A tyrosine sits beside a methionine in a short helix of MSS4, a guanine nucleotide exchange factor, near strands and loops bearing both acidic and basic side chains. This protein is the target, and the binder is a nanobody. Nothing described here has been made or assayed; all structures and binding effects are computed.

Target sequence: MDDSKPTSSPEGPVDPSLVSEDGKNVKAVLCQRCGSKVLCPGMAVFAEKELFLPSMRKKTSIGQSDGTLDGDTLMAHWLVDDMYTFENVGFTKDVGKVKYLICADCEIGPIGWHCLDDKKSFYVALDRVNHE

Starting nanobody: EVQVVESGGGLVQPGGSLRLSCAASGFPDPFSTHNIGWYRQAPGNQHERVAIIFFKGSTRYPDSVKGRFTISRDNAKNTGYLQMNSLKSEDTAVYYCAAKDKMDVDYRYWGQGTQVTVSS

The two are predicted to dock like this:
Amino acid sequence: MDDSKPTSSPEGPVDPSLVSEDGKNVKAVLCQRCGSKVLCPGMAVFAEKELFLPSMRKKTSIGQSDGTLDGDTLMAHWLVDDMYTFENVGFTKDVGKVKYLICADCEIGPIGWHCLDDKKSFYVALDRVNHE
Amino acid sequence: EVQVVESGGGLVQPGGSLRLSCAASGFPDPFSTHNIGWYRQAPGNQHERVAIIFFKGSTRYPDSVKGRFTISRDNAKNTGYLQMNSLKSEDTAVYYCAAKDKMDVDYRYWGQGTQVTVSS
Repeated sequence: MDDSKPTSSPEGPVDPSLVSEDGKNVKAVLCQRCGSKVLCPGMAVFAEKELFLPSMRKKTSIGQSDGTLDGDTLMAHWLVDDMYTFENVGFTKDVGKVKYLICADCEIGPIGWHCLDDKKSFYVALDRVNHE
Repeated sequence: EVQVVESGGGLVQPGGSLRLSCAASGFPDPFSTHNIGWYRQAPGNQHERVAIIFFKGSTRYPDSVKGRFTISRDNAKNTGYLQMNSLKSEDTAVYYCAAKDKMDVDYRYWGQGTQVTVSS
């Protein structure tokens, strides 16, 4: 009798109940650590994009590590085209052409990714947040 | 010229109330896009955040002040407020207002602080 837990895969399958028929987040998007709301329901579009996010850590660690080898490549994201759509999100300093997104309240992250050359694309990884 | 100026501090007896104001001016982006935080520091201690109001209006408080302190904002006046009720001697500190545009990870604009002393 296999009491199955997900295998060691870094990113599991997307729960289809999270995405509405028109591709939007059905549930609120919340910080995994402190529960601060990142997005209200219906405010983001599901998108698949291969993005590397460094491992989750407090703000003071995010820019200091050479942890370019330490993180996850994630495909499932909530895509937002206006940074003012977020309830509570913060941004790191530039890392090359990228800003990472963090929780604005407890500052844990990265939870997301933004390329400075693509002003209308803000990505929040489904595996880095909770849905309620 | 960006300015953040706190006011409203003073001496108050335990159980009393004070209302702090945080007047902002000269921000390159509208005040309404900033998160406003209140911090305090007693001598020999690190800064402690006692309230934050996010640009869309939600608020967070640590347990040490929850139910006693209320943060608010008036975007038309570029002003944040901290209503402090049921003050205790341990609330004695210098109180700082800080503002952060959501594009920045650190608060960019800090006031010089206002002293609150709770003493009989």

Numbering runs sequentially along each chain, not by an antibody scheme. Each design is built from the incumbent, the best so far, and compared with it.

The first design carries Lys56Arg in CDR2. The starting nanobody has no reliably modelled position on MSS4, so none of its residues has assignable contacts. The swap is computed to be unfavorable. It preserves the positive charge and leaves the placement uncertain.

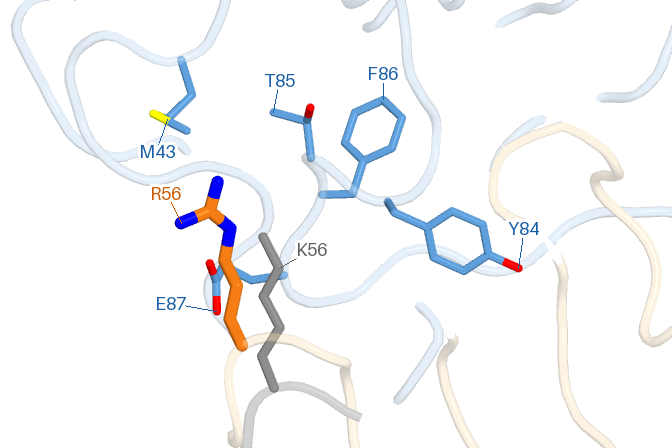
Lys56Arg, with the old side chain in gray, the new in orange, and target residues including Tyr84 and Glu87 in blue. Dashes in these pictures mark polar contacts in a single prediction; the text follows the consensus of the predictions, so the two can differ.

Asp29Asn/Thr33Val/Phe55Arg removes a charge and a hydroxyl from CDR1 and adds a charge to CDR2. The combination is predicted to be damaging, with no dependable contacts to explain why.

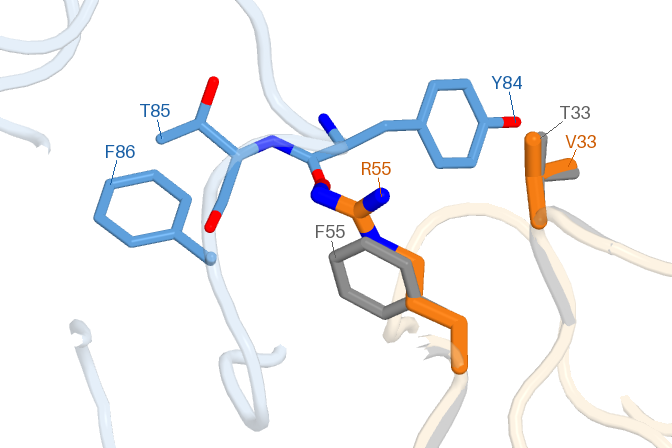
Thr33Val/Phe55Arg near target Tyr84, Thr85 and Phe86, with the old binder overlaid on the new pose.

Phe54Gln/Lys56Ile/Ser58Tyr redistributes polar and hydrophobic groups across CDR2. The computed effect is unfavorable, and no clear binding mode emerges.

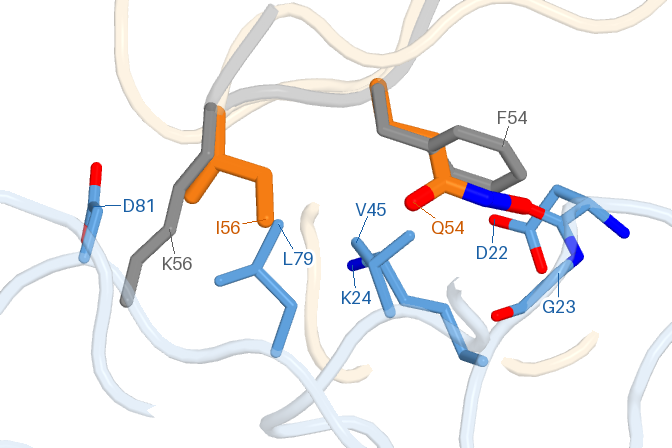
Phe54Gln/Lys56Ile near target Asp22, Lys24 and Leu79, with the old binder superimposed.

Phe55His/Ser58Phe/Val105Trp alters two CDR2 positions and puts a bulky indole in CDR3. This is predicted to be damaging; the geometry remains too doubtful to interpret.

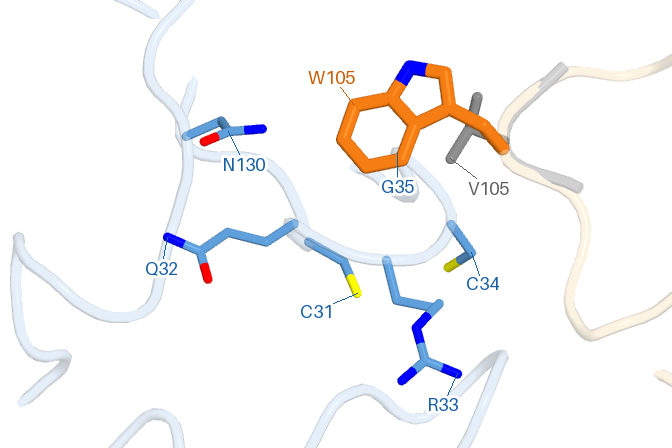
Val105Trp near target Gln32, Arg33 and Cys34, with the old binder superimposed.

Phe55Tyr adds just a hydroxyl to a CDR2 ring. It is computed to be unfavorable, and no partner for that hydroxyl can be identified with confidence.

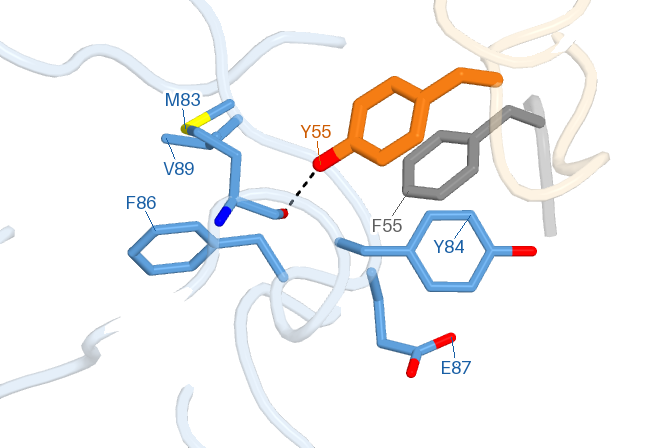
Phe55Tyr beside target Tyr84, Phe86 and Glu87.

Arg60Leu trades a CDR2 charge for a branched hydrocarbon. The trade is predicted to be damaging, and the nanobody's position stays unresolved.

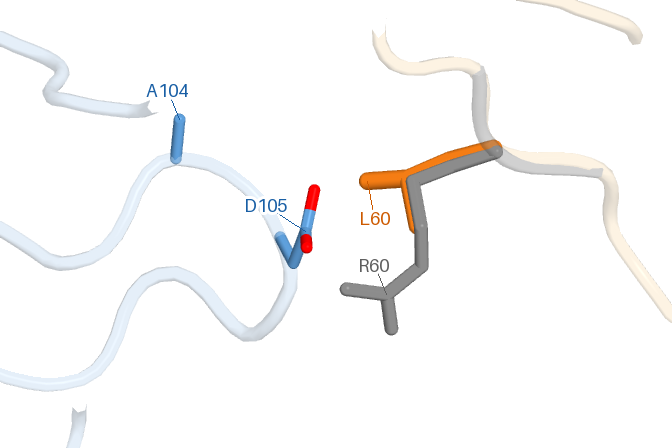
Arg60Leu near target Ala104 and Asp105, with the old binder superimposed.

Asp106Asn neutralizes a CDR3 acid while keeping its shape. The computed result is unfavorable, again without a trustworthy interface.

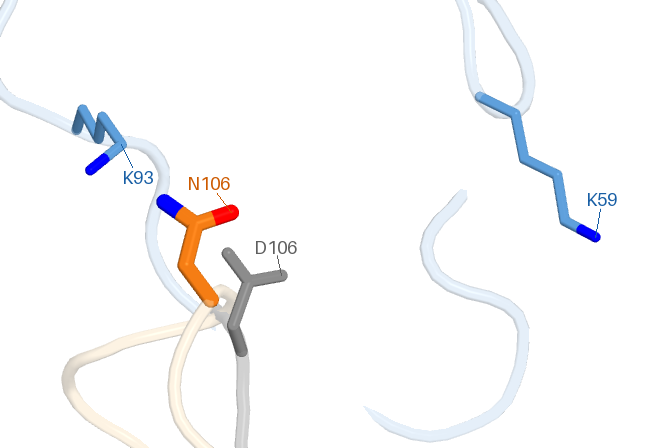
Asp106Asn with target Lys59 and Lys93.

Arg60Tyr/Val105Tyr/Asp106Pro introduces aromatic rings in CDR2 and CDR3, plus a proline that restricts the backbone. The set is predicted to be damaging, for reasons the uncertain model cannot supply. The starting nanobody remains the incumbent.

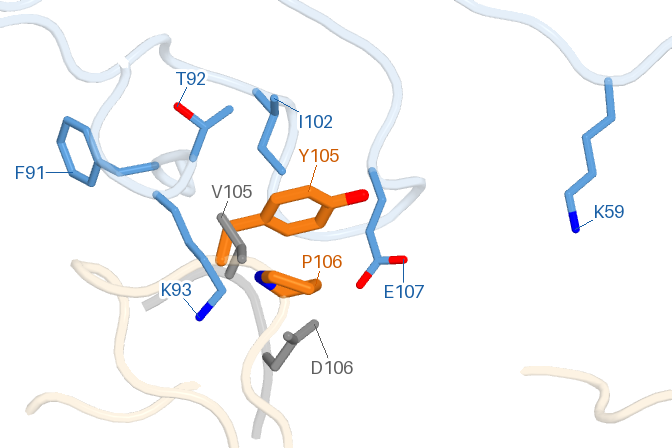
Val105Tyr/Asp106Pro among target Lys59, Phe91 and Lys93.

Lys102Phe replaces a flexible, charged CDR3 side chain with an aromatic one. This single swap is computed to be strongly favorable and is carried forward. The nanobody now adopts a well-defined pose, with its Phe102 resting against target Met83 and Tyr84. The ring probably anchors the loop by covering a nonpolar surface that suits lysine poorly.

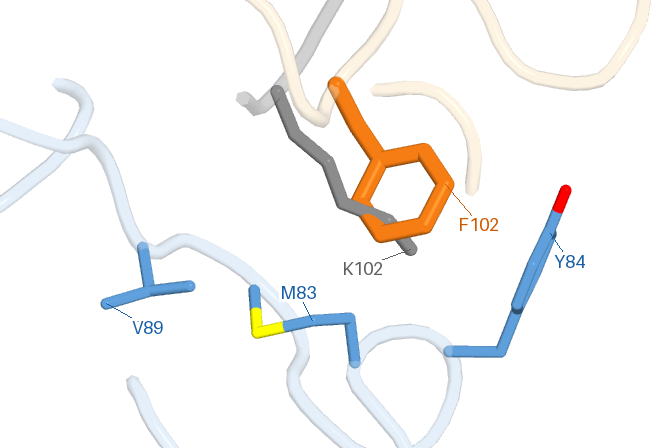
Lys102Phe with target Met83, Tyr84 and Val89.

Phe102Arg/Met103Trp/Arg108Lys changes that ring, the neighboring binder Met103, which touches target Met83, and binder Arg108, which has no persistent partner. The design is predicted to be severely damaging, and the defined pose disappears. Returning a charge to position 102 is a plausible cause, consistent with the original lysine, although the other swaps may contribute.

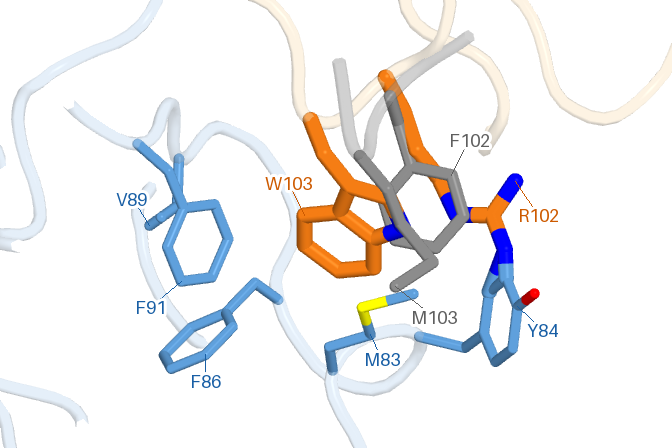
Phe102Arg/Met103Trp near target Met83, Tyr84 and Phe91.

Lys56Arg/Arg60His/Val105Ala spans CDR2 and CDR3. In the incumbent, Lys56 hydrogen-bonds to the target backbone at Tyr84, Thr85 and Phe86 and forms a salt bridge with Glu87. Binder Arg60 engages the target's Cys34 backbone and Asp105 carboxylate, while binder Val105 touches target Thr92 and bonds through its backbone to target Lys59. Together the swaps are computed to be highly unfavorable. No reliable pose survives, perhaps because the CDR2 polar contacts depend on side-chain shape as well as charge, but no single swap can be blamed.

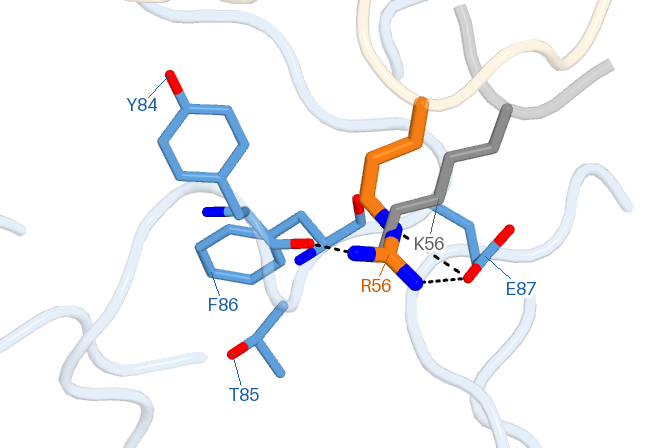
Lys56Arg beside target Tyr84, Thr85, Phe86 and Glu87.

In Thr33Val/Lys100Arg/Met103Leu, the outgoing threonine contacts target Tyr84, the CDR3 lysine has no consistent partner, and the methionine contacts target Met83. Predicted to be advantageous, this design becomes the incumbent. Valine and leucine preserve the packing, and binder Arg100 forms a salt bridge with target Glu107. Binder Phe102 gains packing and a backbone-to-backbone hydrogen bond with target Phe91, and binder Asp104 meets target Lys93, although binder Val105 loses its earlier contacts. The new charge pair and backbone pairing may underlie the gain, which belongs to the swaps jointly.

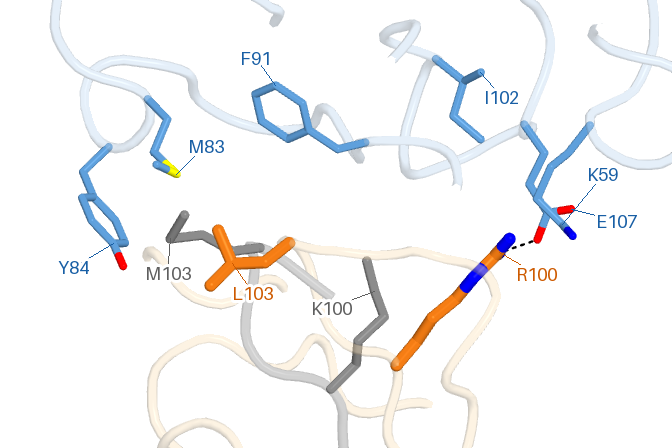
Lys100Arg/Met103Leu with target Met83, Phe91 and Glu107.

Arg60His is next made alone, replacing the arginine that reaches target Cys34 and Asp105. It is predicted to be very damaging. Histidine manages a hydrogen bond to target Asp105, but the salt bridge, packing and backbone bond are gone. A shorter, mostly neutral side chain apparently cannot span both target loops.

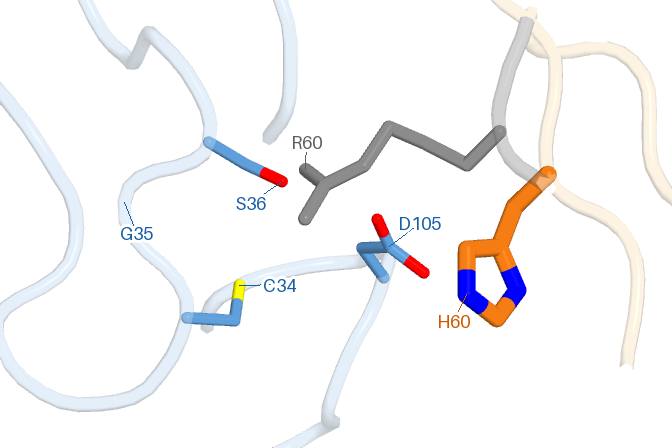
Arg60His near target Cys34, Ser36 and Asp105.

Pro28Thr/Phe55Arg/Arg108Glu involves all three CDRs. The proline makes no lasting contact, the phenylalanine only grazes target Tyr84, Phe86 and Glu87, and the incumbent's Arg108 pairs with target Glu107. The computed effect is strongly favorable, and the swaps are kept. Binder Arg55 lies against target Tyr84 and hydrogen-bonds to the backbone there and at Phe86. Binder Glu108 forms a salt bridge with target Lys59, despite the like charge of nearby Glu107, while binder Thr28 finds no regular partner.

Elsewhere, binder Val105 regains its bond to target Lys59. The binder loses Val33's packing on target Tyr84, Arg100's packing on target Glu107 and Asp106's salt bridge with target Lys59. The new polar contacts plausibly outweigh these losses. Context seems to matter, since Phe55Arg and Thr33Val both belong to an unfavorable earlier design that lacks Phe102.

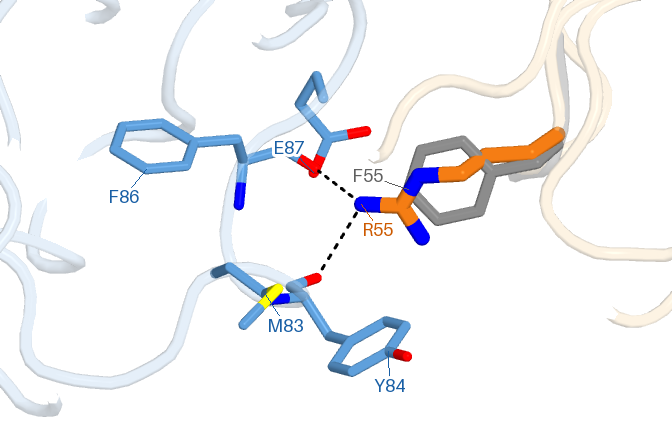
Phe55Arg with target Tyr84, Phe86 and Glu87.

Arg55Tyr/Leu103Gly/Asp104Asn replaces that backbone-binding arginine, the leucine against target Met83, and an aspartate that touches target Lys93 and pairs with Lys99. This is computed to be highly unfavorable. Of the arginine's contacts, tyrosine retains only the bond to target Phe86. Glycine and asparagine merely brush the target around Phe91 and Lys99. Lost packing, hydrogen bonding and charge pairing may all contribute.

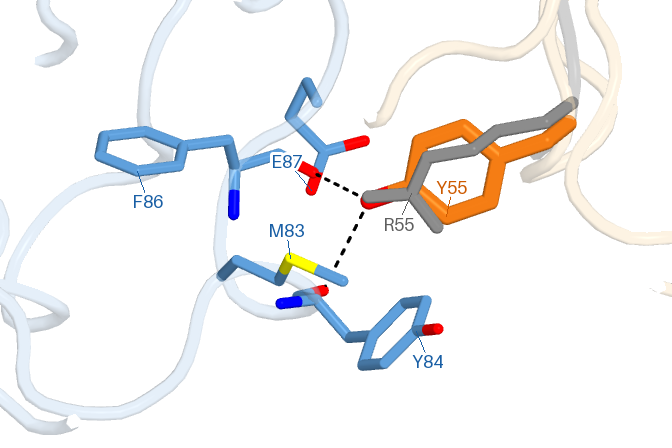
Arg55Tyr beside target Met83, Tyr84 and Phe86.

The best design overall thus carries Pro28Thr/Thr33Val/Phe55Arg/Lys100Arg/Lys102Phe/Met103Leu/Arg108Glu. It has a confidently modelled interface and is predicted to be far more favorable than the start.

Final nanobody: EVQVVESGGGLVQPGGSLRLSCAASGFTDPFSVHNIGWYRQAPGNQHERVAIIFRKGSTRYPDSVKGRFTISRDNAKNTGYLQMNSLKSEDTAVYYCAARDFLDVDYEYWGQGTQVTVSS

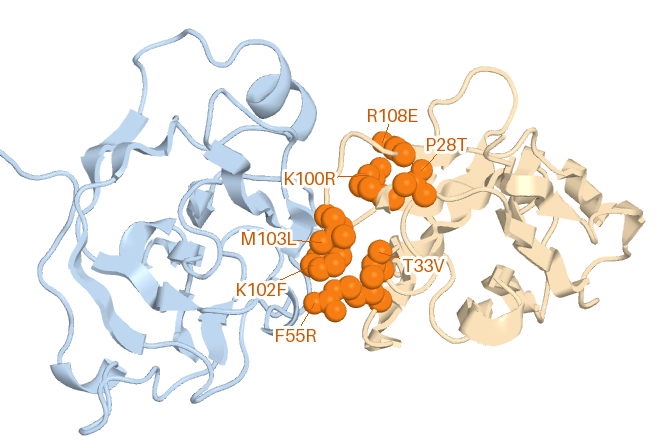
The final complex, with MSS4 in pale blue, the nanobody in pale orange, and side chains differing from the start as orange spheres.

The predictions favor a binder with a hydrophobic CDR3 center surrounded by specific polar contacts. Phenylalanine at position 102, against target Tyr84 and Phe91, has the most direct support. In the final model, leucine at 103 covers target Met83, and valine at 105 nestles against target Gly90, Phe91 and Ile102, with the backbones of binder 102 and 105 both bonding to target Phe91.

In CDR2, the predictions favor arginine at 60 for target Cys34, Ser36 and Asp105; binder Phe54 and framework Arg49 also engage that aspartate. Evidence from combined swaps supports binder Arg55 and Lys56 as donors to the target backbone from Tyr84 to Phe86. It likewise supports binder Arg100, Asp104 and Glu108 opposite target Glu107, Lys99 and Lys59, respectively. The changes to avoid, by these predictions, are a positive charge at binder position 102, histidine at 60, and combinations that strip away CDR3 packing along with CDR2 hydrogen bonds.